User: The target is a head-tail connector protein from Thauera: MSPSLTDLKAFLRVTHDDDDALLTRLMGSALREALAWMDDARLPAVPGPAVEVDLPEDVVQGAFLLVQADYDGDPAKREGYRKAACSLLRPYSKVL

The starting design is an 83-residue minibinder: MSRKDNVIVLSALLLMISELSKREDDPEVRKIIRELENGIINVFSMSEDEIKDLLRSGLKVAEKFPGLDKKKAKEYVDYFINR

The predicted pose of the binder on its target:
Amino acid sequence: MSPSLTDLKAFLRVTHDDDDALLTRLMGSALREALAWMDDARLPAVPGPAVEVDLPEDVVQGAFLLVQADYDGDPAKREGYRKAACSLLRPYSKVL
Amino acid sequence: MSRKDNVIVLSALLLMISELSKREDDPEVRKIIRELENGIINVFSMSEDEIKDLLRSGLKVAEKFPGLDKKKAKEYVDYFINR
């Protein structure tokens, strides 16, 4: 699964374009966090030109929940979204 | 609940929200989406019976809309309930 801004906006149920730059930044940050959990051998060795990475569906959903935690803006919900994201990412982690 | 069970439940909740969001014009759909989202946030503090009831409620609402693709979500729900 290759995540896109369109996919993220569908996940978040965002129907306007006013936050595209913010969501792109949050998605990049969330993907980097999710990828830091994973075995780097499954990823391109070095970022070159924009290269589409084929990620497991669970990893993409975990990354999108990380974006939702930050984008929602409700501190009471943030921890819940992050714990759910971590639950989806944990099976792909090198850490015991 | 096991780590695998948590992933199954979260996957079912996310799949149902994704399909149900196609019918957000319906107020019952908007209500169940809020409940499913609360399930995602609170999955680690809910009992298994509460989770099962939520999953059944989500599918029940989704079944009212024949155009929605419920197959994968139902597979996850059936797995969790019958495990």

How does it sit on the target?

Advisor: The structures and binding effects here all come from computation, not experiment. The binder's first helix lays L10 and L14 against a largely helical site. Its second helix sets I40 and I41 against target Y81, and F44 follows in a loop. Binder E24 and E37 form salt bridges with target R13, as binder K72 does with target E57.

User: What does the mutation L10A do?

Advisor: L10 packs against target A84 and L88. Alanine is predicted to impair binding greatly, and no reliable complex emerges. A lone methyl group probably leaves this hydrophobic patch uncovered.

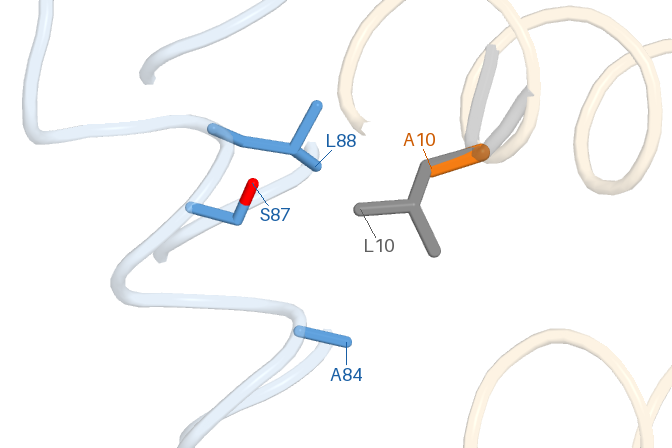
L10A overlaid on the parent's pose near target A84, S87 and L88, with the old side chain gray, the new one orange and target residues blue. Dashes in these pictures mark polar contacts in a single prediction; a bond that most other predictions lack is treated as absent in the text.

User: And I41V?

Advisor: I41 rests on target K77 and Y81. The variant is predicted to bind more tightly and becomes the parent. Valine keeps both contacts, so they don't explain the gain; perhaps the smaller side chain fits more easily.

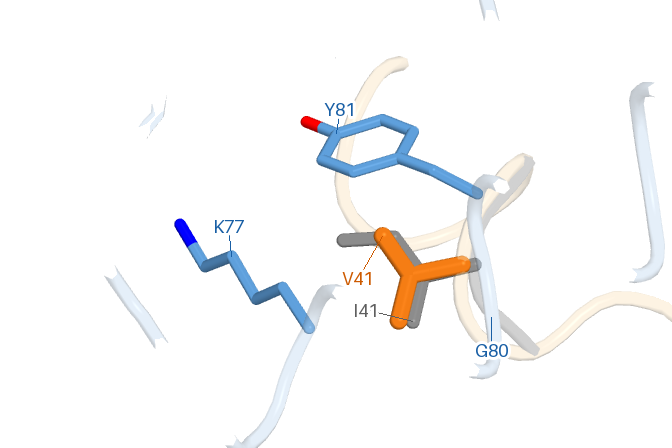
I41V with target K77, G80 and Y81.

User: What about L10M?

Advisor: This replaces the leucine on target A84 and L88, and predicted binding is far weaker, with no dependable pose. Methionine is hydrophobic too, so shape or flexibility may matter.

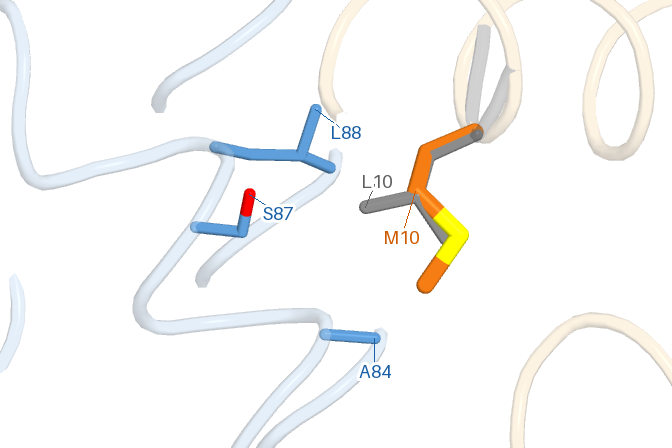
L10M overlaid on the parent's pose, by target A84, S87 and L88.

User: How does E37R fare?

Advisor: E37, in the second helix, pairs with target R13. The reversal is predicted to be strongly deleterious, leaving the binder's placement uncertain. Putting a positive charge beside R13 is the likely cost.

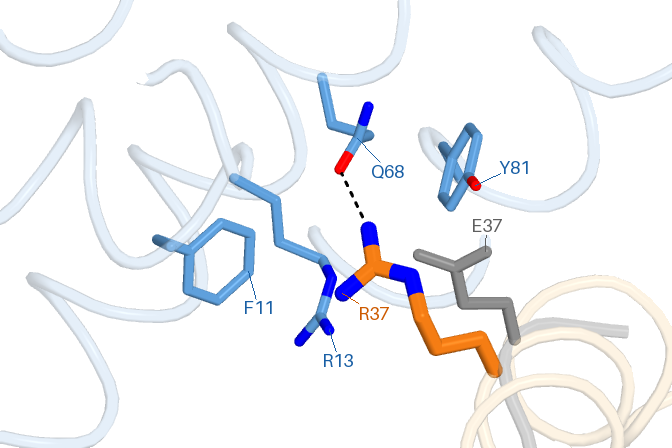
E37R with target F11, R13, Q68 and Y81.

User: And N6E?

Advisor: N6, in the first helix, only grazes target S87. The mutation is predicted to improve binding and is carried forward. E6 hydrogen-bonds to S87, plausibly because glutamate reaches farther. Elsewhere, binder F44 gains contact with target A84, and the binder's K72 loses its salt bridge.

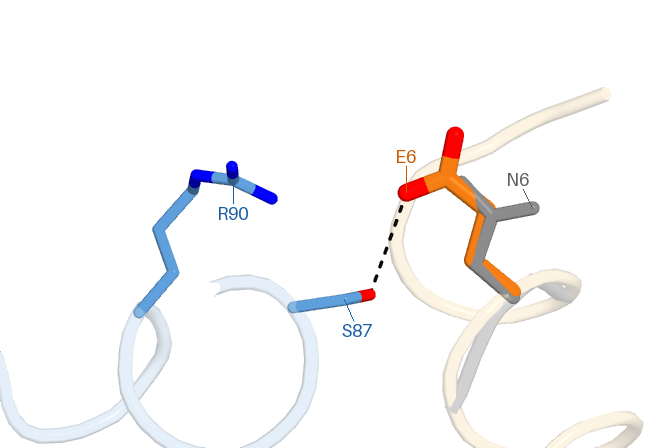
N6E with target S87 and R90.

User: What happens with S21Y and F44V together?

Advisor: S21 touches target R13, while F44 lies across target K83, A84 and S87. The pair gives a much poorer predicted binder with no trustworthy pose. Tyrosine could crowd R13, or valine cover too little surface; the trial cannot separate them.

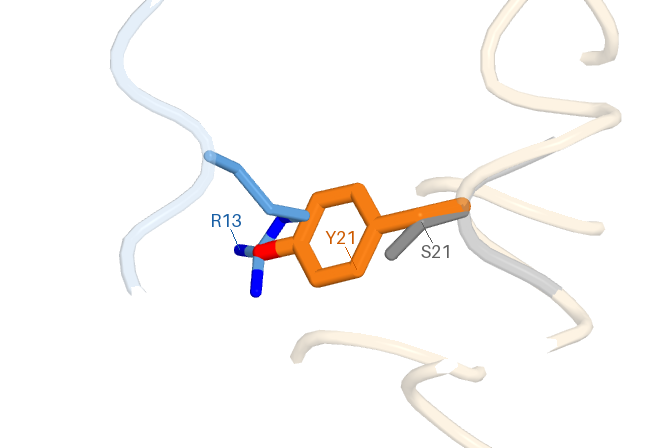
S21Y overlaid on the parent's pose, beside target R13.

User: And F44K alone?

Advisor: Replacing the ring on target K83, A84 and S87 is predicted to impair binding severely. No convincing complex forms, probably because lysine gives up broad packing and brings a like charge near K83.

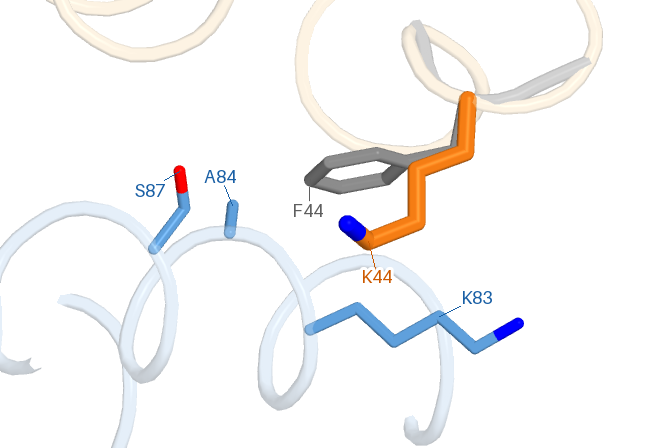
F44K overlaid on the parent's pose, by target K83, A84 and S87.

User: What does L14Q do?

Advisor: L14 nestles among target F11, Q61 and L65. The variant is predicted to bind far more weakly, and its pose is unresolved. A polar amide probably suits F11 and L65 poorly.

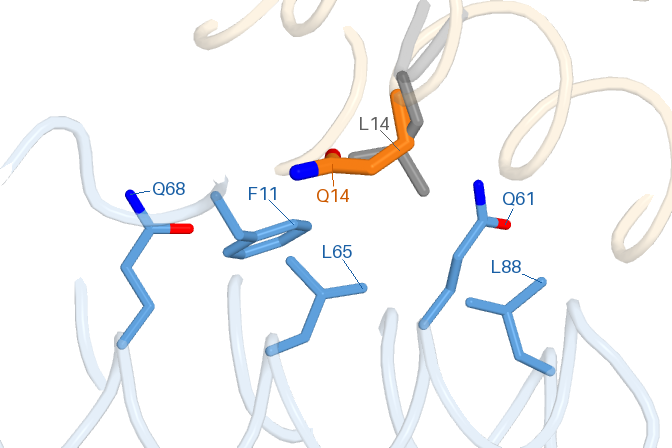
L14Q with target F11, Q61, L65, Q68 and L88.

User: How about E6A?

Advisor: E6 hydrogen-bonds to target S87. Alanine is predicted to be highly deleterious, with no reliable placement. Its side chain cannot hydrogen-bond, which suggests that a polar group helps here.

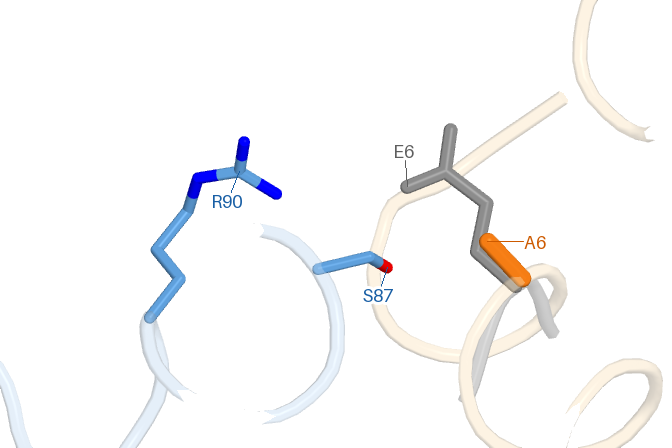
E6A overlaid on the parent's pose, by target S87 and R90.

User: And L14F with I33K?

Advisor: L14 contacts target F11, Q61 and L65, and I33, in the second helix, brushes target R13. Predicted binding is much weaker, without a credible pose. Phenylalanine may be too bulky, or lysine may repel R13.

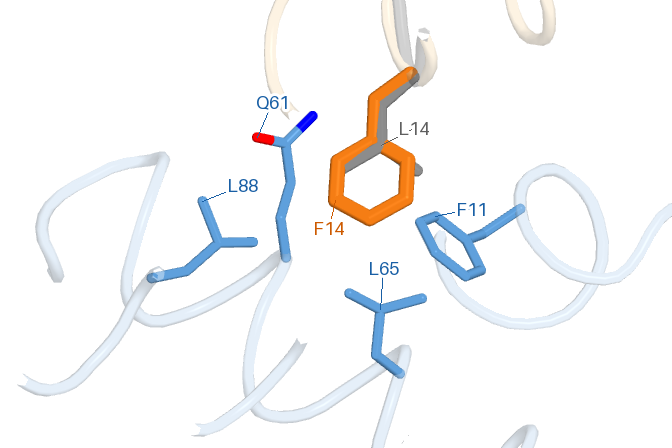
L14F overlaid on the parent's pose, by target F11, Q61, L65 and L88.

User: What does E37R do now that the parent carries E6?

Advisor: E37 still forms its salt bridge with target R13. The variant is a poorer predicted binder, by a smaller margin than before. R37 packs against R13 and hydrogen-bonds to target Q68 and the backbone of target F11, while binder F44 loses target S87. The new bonds apparently don't offset trading attraction for repulsion.

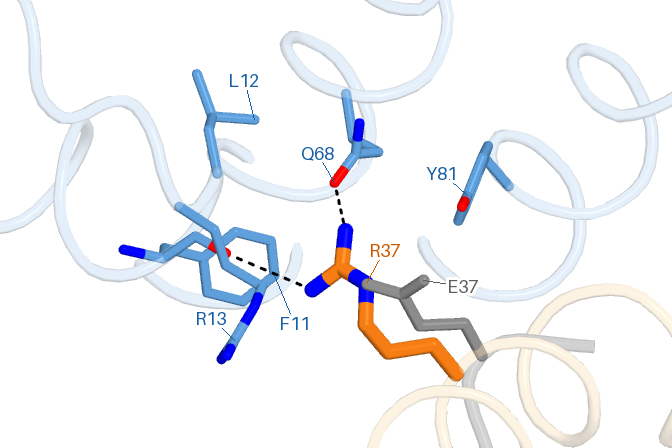
E37R with target F11, L12, R13, Q68 and Y81.

User: What about E24Y plus E37A?

Advisor: Both glutamates, E24 from a loop, pair with target R13. The combination is predicted to impair binding greatly and yields no dependable complex. Losing both acidic partners may be responsible, though tyrosine's bulk could contribute.

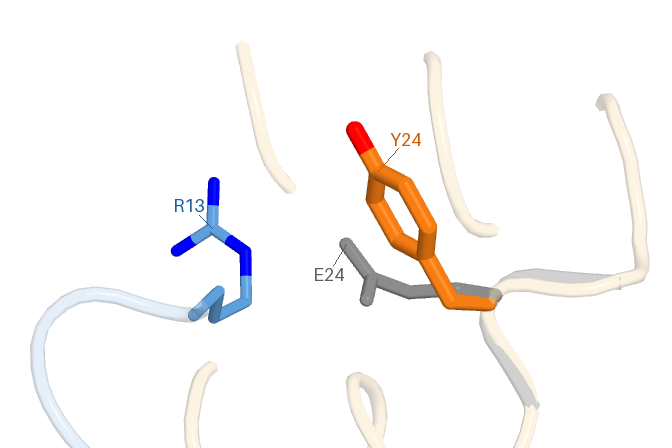
E24Y overlaid on the parent's pose, beside target R13.

User: And L10Y?

Advisor: L10 still covers target A84 and L88. Tyrosine is predicted to be neutral, so the parent stays. Y10 packs against target A84 and S87, while binder F44 loses both. The ring may take over some of F44's surface. Since alanine and methionine fare badly, albeit in earlier parents, this position seems to need a sizeable side chain of limited flexibility.

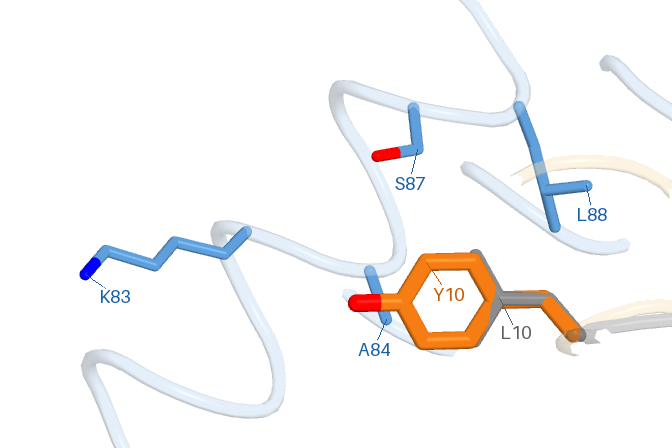
L10Y with target K83, A84, S87 and L88.

User: How do R3E and E37D fare together?

Advisor: R3, in the first helix, lies against the like-charged target R90, and E37 pairs with target R13. Predicted binding is stronger, and this becomes the parent. E3 makes only glancing contact with R90, while D37 trades the salt bridge for packing and a hydrogen bond with target Y81. Relieved repulsion, the new bond or both could account for the gain.

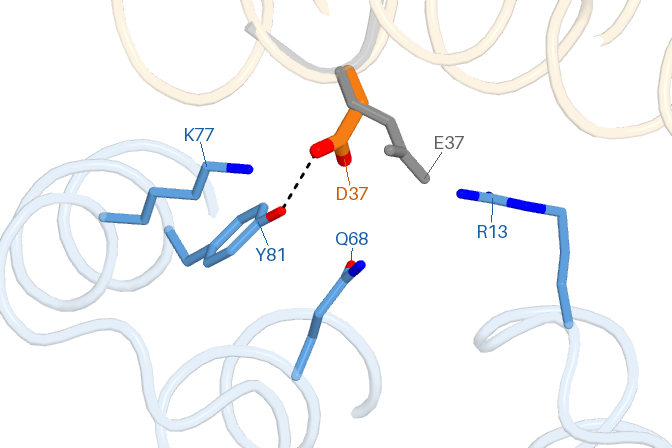
E37D with target R13, Q68, K77 and Y81.

User: And E6T with S11Q?

Advisor: E6 hydrogen-bonds to target S87, and binder S11 just skims target D58 and L88. Predicted binding is about the same, and neither mutation is kept. T6 scarcely reaches S87, and binder F44 loses target A84, but Q11 hydrogen-bonds to target D58 and Q61 and packs against L88. Gains and losses may cancel.

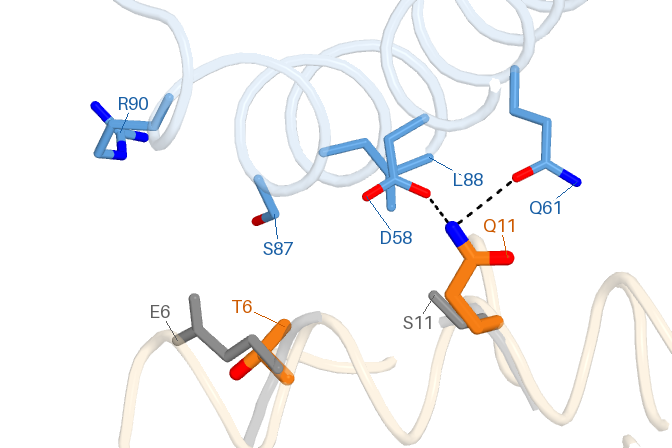
S11Q and E6T with target D58, Q61, S87, L88 and R90.

User: What about V41H with F44Y?

Advisor: V41 sits on target K77 and Y81, and F44 on target K83 and A84. This variant is predicted to bind much more weakly, with no settled pose. Both mutations add size and polarity, and either could disturb the packing.

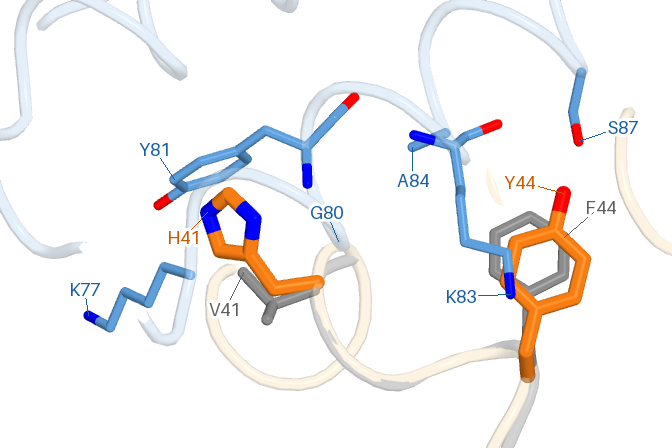
F44Y and V41H overlaid on the parent's pose, by target K77, G80, Y81, K83, A84 and S87.

User: And E6Q with V41T?

Advisor: E6 bonds to target S87, while V41 packs against target K77 and Y81. The pair is predicted to be strongly deleterious, and no reliable complex emerges. Shapes hardly change, so the lost charge or threonine's hydroxyl in a nonpolar contact may be responsible.

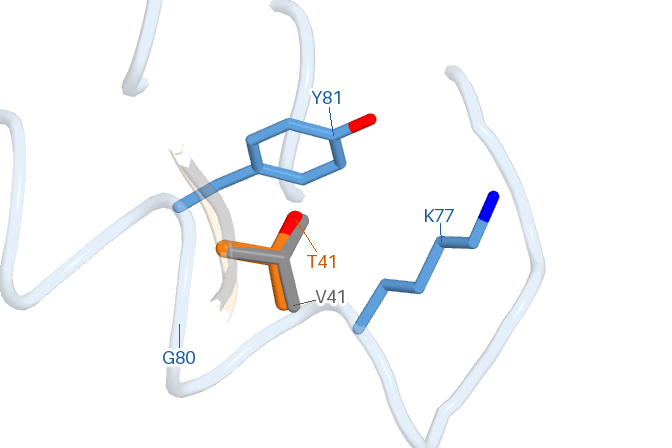
V41T overlaid on the parent's pose, by target K77, G80 and Y81.

User: What does E24M do?

Advisor: E24 forms a salt bridge with target R13. Methionine is predicted to be neutral, and the parent keeps glutamate. M24 packs against R13, which may make up for the lost charge pair.

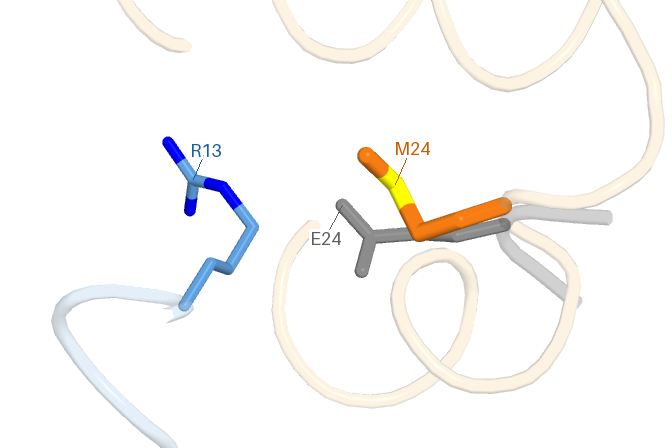
E24M with target R13.

User: Which design comes out best, and what does this target want?

Advisor: The best design carries R3E, N6E, E37D and I41V: MSEKDEVIVLSALLLMISELSKREDDPEVRKIIRELDNGIVNVFSMSEDEIKDLLRSGLKVAEKFPGLDKKKAKEYVDYFINR

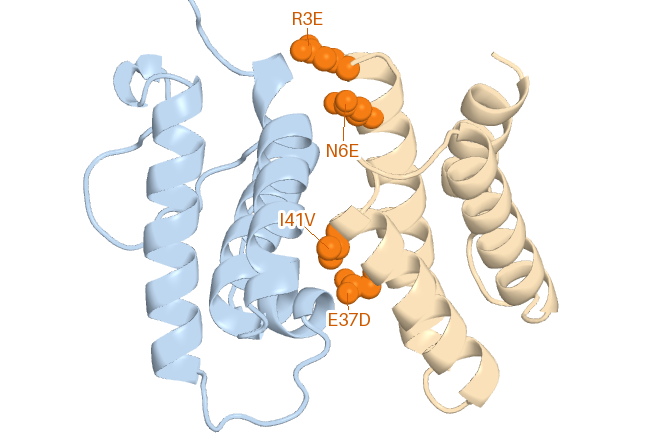
The whole final complex, with the target pale blue, the binder pale orange and side chains that differ from the start as orange spheres.

It is a far better predicted binder than the starting design, with a confidently modelled interface.

The predictions favor a hydrophobic center: binder L14 against target F11, Q61 and L65, and binder L10 against target A84 and L88, where tyrosine is also tolerated. They favor valine over isoleucine at binder position 41, on target K77 and Y81, and phenylalanine at 44, on target K83 and A84. Binder V7 and I40 add packing on target L88 and Y81, respectively, though neither is varied.

Around that center, they favor acidic binder residues: E6 bonding to target S87, and E3 near target R90 together with D37 on target Y81, a pair tested only jointly. Binder position 24 accepts either glutamate or methionine against target R13.

On the binder, the predictions argue against alanine or methionine at 10, glutamine at 14, alanine at 6, and a positive charge at 37 or 44. Polar residues at 41 also look risky, although they appear only alongside other mutations.